The target is an ABM domain-containing protein from Actinomycetes.

Target sequence: MAFGFVAFHYPAPEHVEEFVGQCHQVAEAARSQPGFLSVGVWVTPDGEAVVTTGAYESEETFRAAAEVARELGATPEGLSDLEVRPRQVHFLRSR

Starting binder: QSPAEVAQVLVVAKIGARMFHGKESNAAIVERIERFLRRRGYSEEAVQYILDELRKLIAELDQ

The predicted pose of the binder on its target:
Amino acid sequence: MAFGFVAFHYPAPEHVEEFVGQCHQVAEAARSQPGFLSVGVWVTPDGEAVVTTGAYESEETFRAAAEVARELGATPEGLSDLEVRPRQVHFLRSR
Amino acid sequence: QSPAEVAQVLVVAKIGARMFHGKESNAAIVERIERFLRRRGYSEEAVQYILDELRKLIAELDQ
């Protein structure tokens, strides 16, 4: 059963392009990991939110990839200074 | 570990170094990544290759 997430980020307007660029780097890290299925970086039409999505073959491969990213610093944790509202994250299972 | 695994880890390590550059010392960035590699059992050859690539990146970022 595939396991995924969708995250809504609300960077300050002057930081949106920098935030998007950083999200693409995190996405590249995700793409390199075992069990990777998909990743996406989106901006809402009004420009207010940067939305990221990802999916892995299983919850186990997701957790392993997340641990590698966290340990090596390739996570959105370093991006929190750019965000002006709390991010929203939803974890997902395939049906 | 295979050459593909080394390449995959290097991609992630470079991303981490970019994201923390200027937020902690260069030595701290390199040390954290070295500690990860040795804990995961990477060969000395793989460790030195990855660290050398990271140092090149960090030097570029310092400019």

Every structure and outcome here is computed rather than measured, with each effect judged by comparing predicted interfaces.

Q: G16, in the binder's first helix, only grazes target L72, G73 and A74. What does G16N do?

A: It is predicted to be very harmful, and the starting design remains the incumbent, the best so far. The variant cannot be placed on the target with confidence. Glycine has no side chain, so it may let the helix lie closer to the target than asparagine allows.

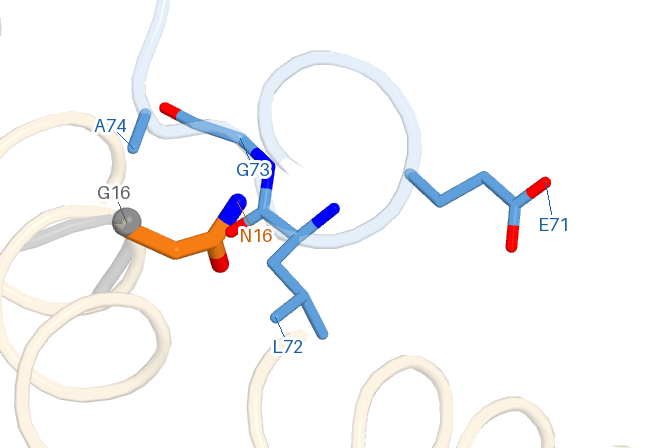
G16N laid onto the earlier design's pose near target E71, L72, G73 and A74, with the old side chain gray, the new one orange and target residues blue. Each close-up shows one of several predicted models, with close polar atoms joined by dashes; the text follows the consensus of the predictions, so the two can differ.

Q: In the binder's second helix, I33 rests against target L72. How does I33F fare?

A: This variant scores far below the incumbent. No reliable arrangement of the complex emerges, so there are no new contacts to inspect. The rigid phenyl ring is probably too bulky for the space beside that leucine.

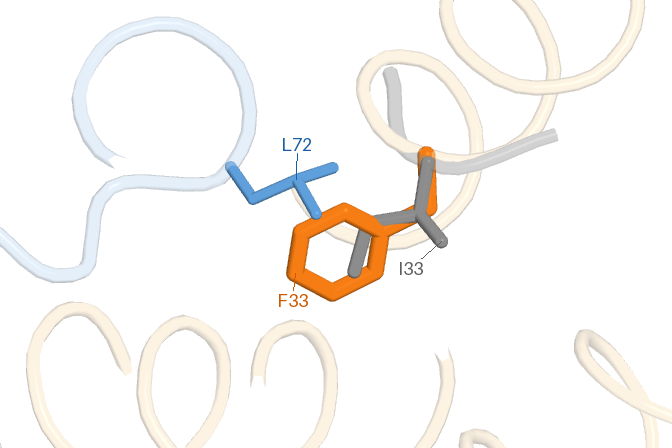
I33F beside target L72.

Q: G16A adds a methyl group where the binder's glycine skims target L72, G73 and A74. What follows?

A: The mutation is predicted to be very harmful, and the binder's placement again becomes uncertain. Alanine generally suits a helix better than glycine does, so the loss suggests that even a methyl group crowds this spot.

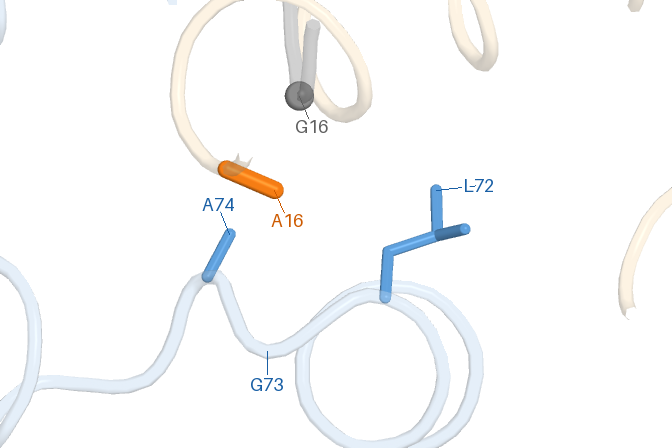
G16A with target L72, G73 and A74.

Q: K23, in the binder's loop, forms a hydrogen bond to the backbone of target G78. What happens with K23N?

A: The change is predicted to be harmless, but it does not displace the incumbent. Asparagine makes no lasting contact with the target, while binder M19 gains one with target Q22. Either the lysine's bond contributes little or the new packing offsets its loss.

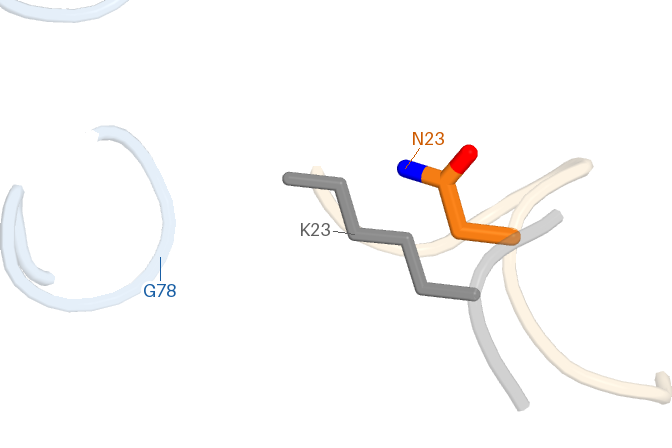
K23N and target G78.

Q: Binder F20, in the first helix, lies against G73 in a target loop. How does F20N compare?

A: It scores far above the starting design and becomes the incumbent, so later variants carry N20. The asparagine forms a hydrogen bond to the backbone of target G73. A smaller, polar side chain probably suits this stretch of backbone better than a large hydrophobic ring, and removing the ring may matter more than adding the bond.

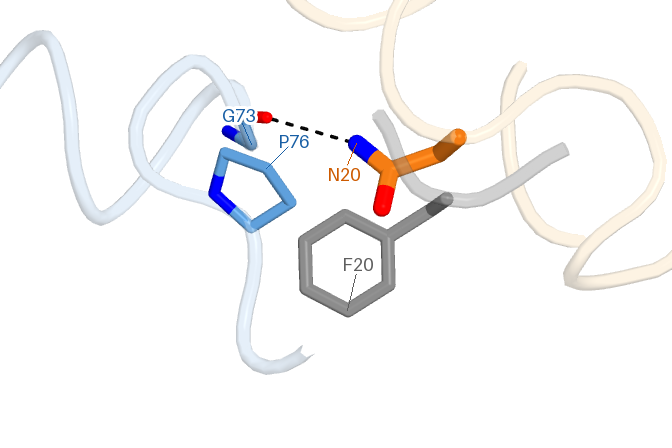
F20N with target G73 and P76.

Q: V12, in the binder's first helix, sits among the helical target residues A29, V68 and L72. What is the effect of V12H?

A: Histidine is predicted to be very harmful. It keeps target A29 and L72 but loses V68. Binder V11, I15 and M19 also part from target S32, E28 and Q25, respectively, although binder R32 gains target E71. A larger, polar ring in this hydrophobic hollow may shift the whole helix.

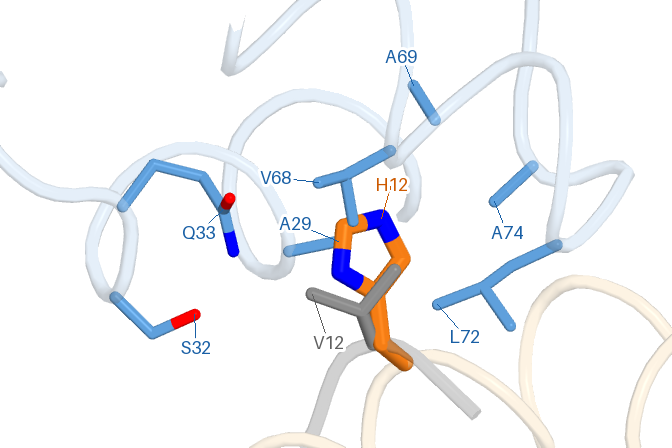
V12H among target A29, S32, V68 and L72.

Q: R40, in the binder's second helix, has only faint contact with target E67, V68 and E71. Where does R40K land?

A: It scores about level with the incumbent and is not kept. The lysine forms a salt bridge with target E67. Both side chains are positively charged, which may be why either serves beside this acidic patch.

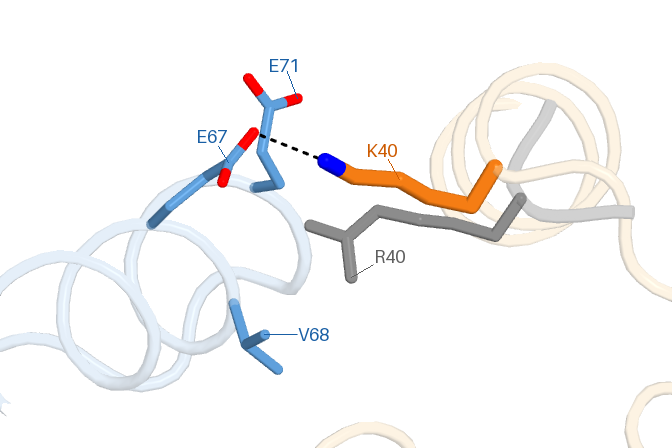
R40K near target E67, V68 and E71.

Q: V12M puts a long, flexible side chain where the binder's valine meets target A29, V68 and L72. What is the result?

A: The variant scores far below the incumbent. Methionine keeps those partners and adds target Q33 and A69. Binder Q8 replaces V11 against target S32, binder R32 reaches target L72, and binder M19 loses target Q25. Despite touching more of the target, the longer side chain may prop the helix out of position.

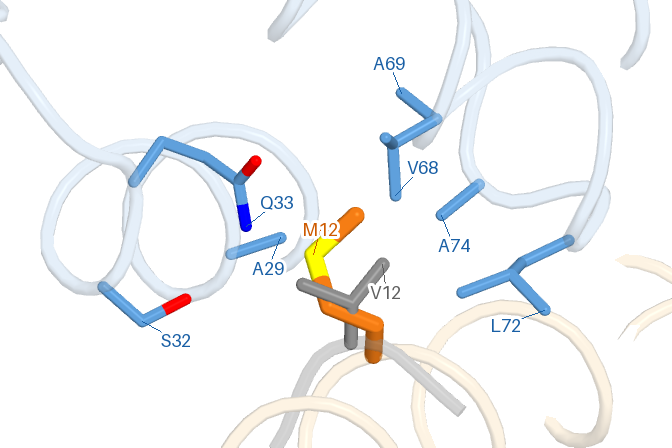
V12M among target A29, Q33, V68, A69 and L72.

Q: Binder G16 lightly brushes target L72, G73 and A74. With N20 now in place, what does the hydrophobic mutation G16I do?

A: Isoleucine is predicted to be very harmful, leaving no trustworthy model of the complex. It might seem a natural partner for the target's leucine, but matching chemistry presumably cannot help where there is no room.

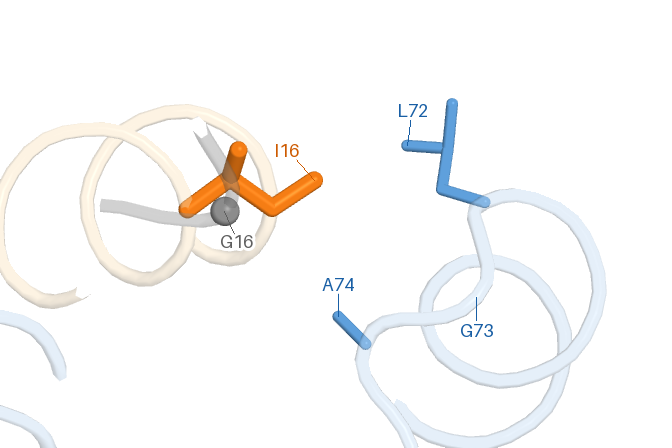
G16I beside target L72, G73 and A74.

Q: R32, in the binder's second helix, is just within reach of target E71, L72 and G73. How does R32Y turn out?

A: It is predicted to be harmless, and the incumbent stands. Tyrosine leans on target L72 and forms a hydrogen bond to its backbone. These added contacts bring no clear gain, and the contacts alone do not say why.

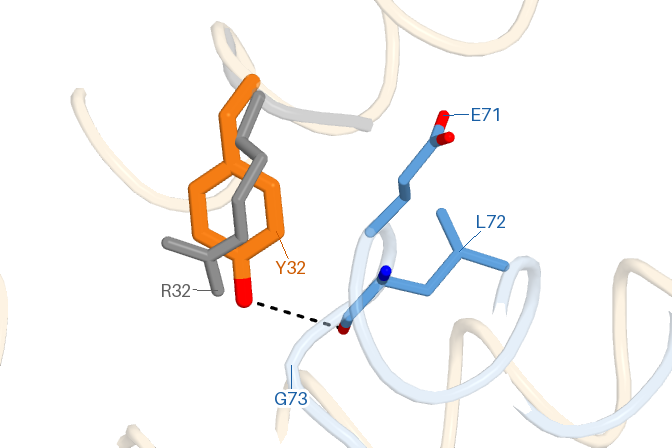
R32Y with target E71, L72 and G73.

Q: M19, in the binder's first helix, nestles against target Q25, V26 and A74. What comes of M19Y?

A: This mutation scores far below the incumbent. Tyrosine keeps target A74 but trades Q25 and V26 for G78 and L79. Binder V12 loses target V68, while binder Q8 gains target S32. The ring probably cannot fit against the target helix as methionine does, and so settles elsewhere.

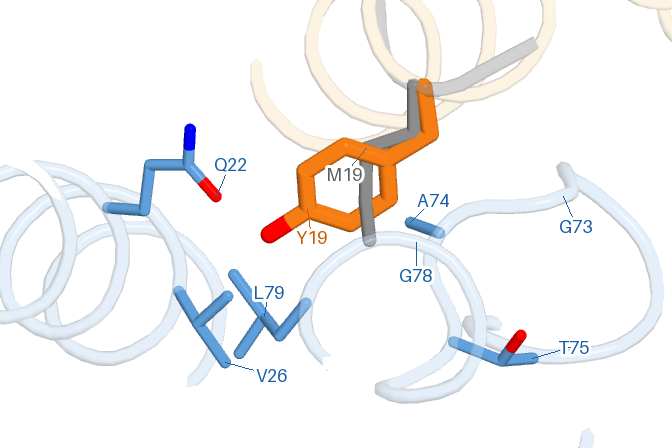
M19Y, with the old binder laid onto the new pose, near target V26, A74, G78 and L79.

Q: I15, also in the binder's first helix, contacts target Q25, E28, A29 and A74. What does swapping it for its isomer, I15L, do?

A: Leucine is predicted to be harmful. It gains target V26 and loses E28. Binder V12 and M19 separate from target A29 and Q25, respectively, while binder Q8 meets target S32. Since the volume is unchanged, the likely cause is shape: leucine branches farther from the backbone, which may unsettle its neighbours.

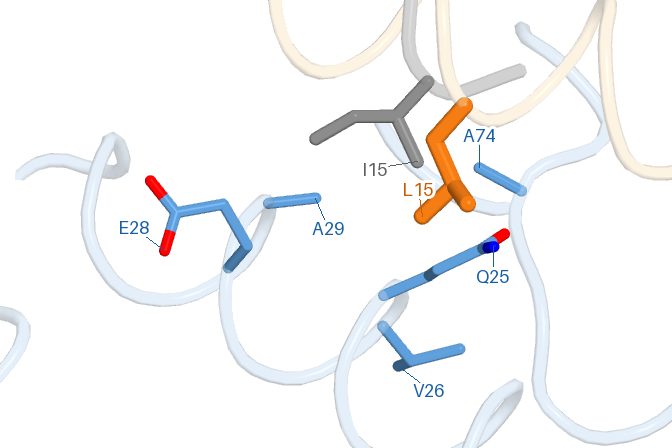
I15L with target Q25, V26, E28, A29 and A74.

Q: Binder N20 is hydrogen-bonded to the backbone of target G73. How does N20T compare?

A: The two score about the same, and asparagine stays. Threonine only brushes target G73, while binder R32 gains hydrogen bonds to the backbone of target E71 and L72. Those bonds may compensate, or position 20 may simply need something small and polar in place of the original ring.

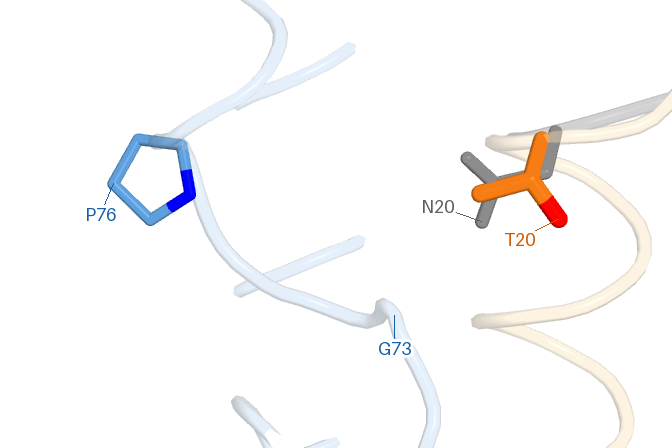
N20T near target G73 and P76.

Q: M19L places a branched aliphatic side chain where the binder's methionine touches target Q25, V26 and A74. What happens?

A: The mutation is predicted to be harmless, though it is not carried forward. Leucine holds on to target Q25 and A74 and exchanges V26 for Q22. Unlike tyrosine, it still spans the target's helix and loop, which may be the main job of this position.

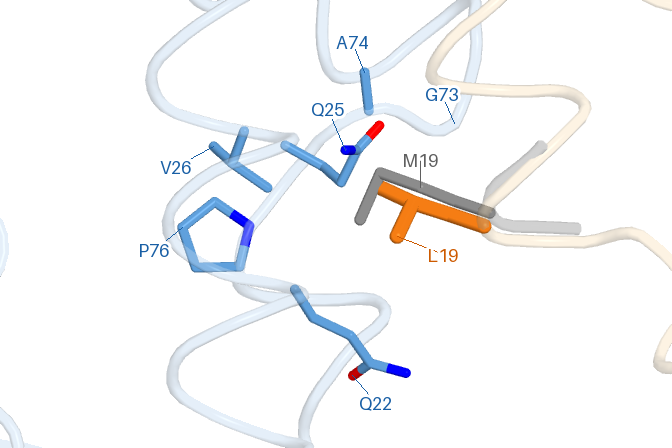
M19L among target Q22, Q25, V26 and A74.

Q: What about G16L, at the binder glycine that passes close to target L72, G73 and A74?

A: It scores far below the incumbent, with no dependable placement on the target. Asparagine, alanine, isoleucine and leucine differ in size and polarity yet share this result. The simplest inference is that the close approach requires having no side chain at all.

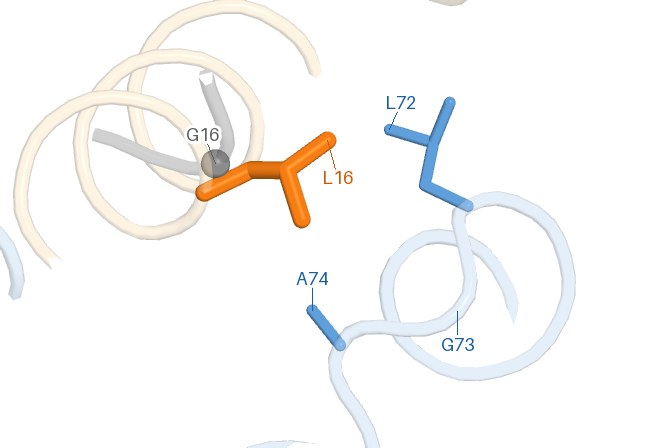
G16L with target L72, G73 and A74.

Q: I33V trims a carbon from the binder isoleucine that presses on target L72. How does this variant do?

A: Valine is predicted to be harmless, and the incumbent keeps I33. The shorter side chain still reaches target L72, and binder R32 now rests on target E71 and L72. Set beside I33F, this suggests that the site tolerates slight shrinkage much better than added bulk.

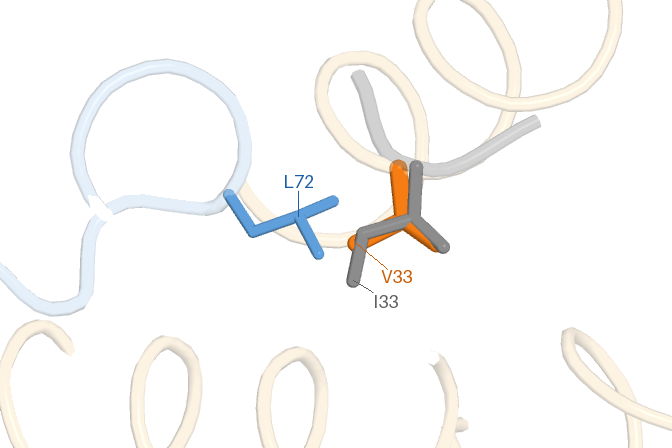
I33V beside target L72.

Q: V12S introduces a small hydroxyl side chain where the binder's valine contacts target A29, V68 and L72. What is the effect?

A: The variant scores far below the incumbent. Serine forms a hydrogen bond to target S32 but gives up the valine's packing, and binder Q8 takes over from V11 against that same target serine. The bond apparently cannot replace the hydrophobic fit. Together with histidine and methionine, this points to a need for both compact size and nonpolar character.

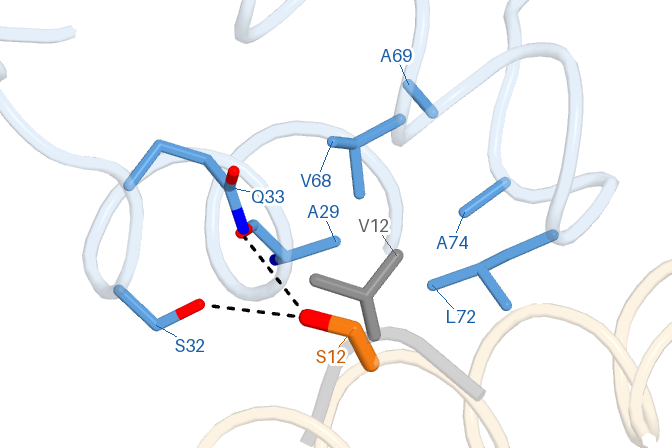
V12S among target A29, S32, V68 and L72.

Q: R39, in the binder's second helix, makes a salt bridge with target E71. What does R39P do?

A: It is predicted to be harmless, leaving the incumbent unchanged. Proline has no persistent contact with the target, while binder R32 settles against target E71 and L72. The salt bridge seems dispensable, and proline, usually disruptive in a helix, may be tolerated because it sits near the helix's end.

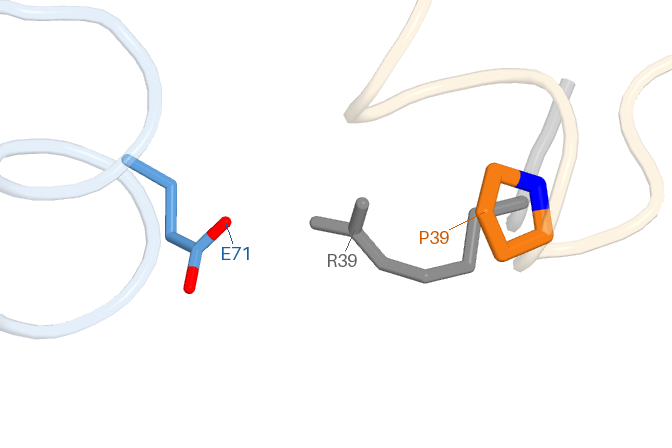
R39P and target E71.

Q: I15V shortens the binder isoleucine that meets target Q25, E28, A29 and A74. How does it fare?

A: This mutation is predicted to be helpful, and the variant becomes the incumbent. Valine keeps the same partners, and binder R18 gains a salt bridge with target E28. Unlike leucine, valine retains isoleucine's branch next to the backbone, and its smaller size may let the helix seat well enough for that charge pair to form.

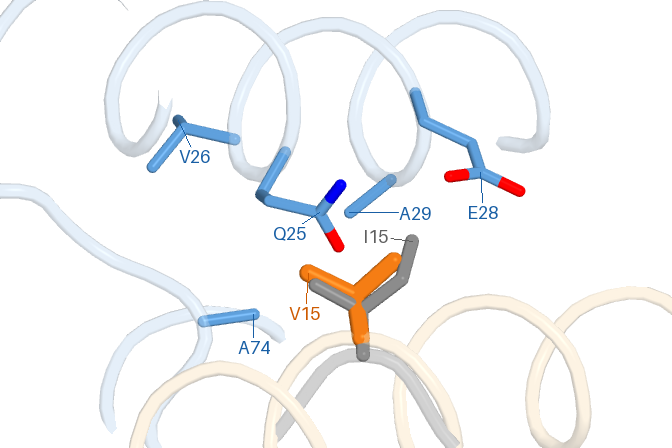
I15V with target Q25, V26, E28, A29 and A74.

The best design overall carries F20N and I15V, and it scores far above the starting design, with a confidently predicted interface.

Final binder: QSPAEVAQVLVVAKVGARMNHGKESNAAIVERIERFLRRRGYSEEAVQYILDELRKLIAELDQ

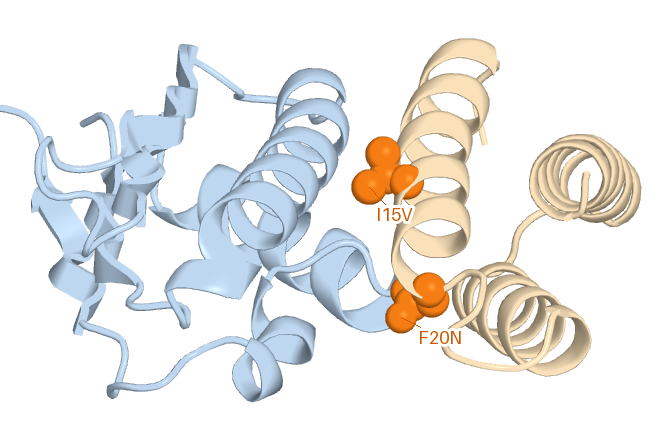
The whole final complex, with the target pale blue, the binder pale orange and the side chains changed by I15V and F20N as orange spheres.

The predictions favor a binder whose first helix lies close against the target, with compact side chains at the centre of the contact. Binder position 16 wants glycine opposite target L72, G73 and A74, however slight its contacts look. Position 12 wants valine against target A29, V68 and L72, where longer or polar replacements score far lower. At position 15, facing target Q25, E28, A29 and A74, valine is preferred to isoleucine, and isoleucine to leucine.

Farther along the binder, position 19 is best served by a nonaromatic hydrophobic residue, methionine or leucine, spanning target Q25 and A74. Position 20 favors a small polar residue, asparagine or threonine, beside target G73. In the binder's second helix, isoleucine or valine at position 33 covers target L72. Binder F36 also lies on target V68, E71 and L72, though no variant tests it.

Binder positions 23, 32, 39 and 40 each accept the replacement tried. In the final model, binder R18 pairs with target E28, and binder R39 and R40 with target E71, but an extra salt bridge or hydrogen bond does not by itself ensure a better design. Above all, the predictions favor avoiding any side chain at binder position 16, aromatic rings at 12, 19, 20 and 33, and mutations that gain contacts at the cost of the close fit around V12.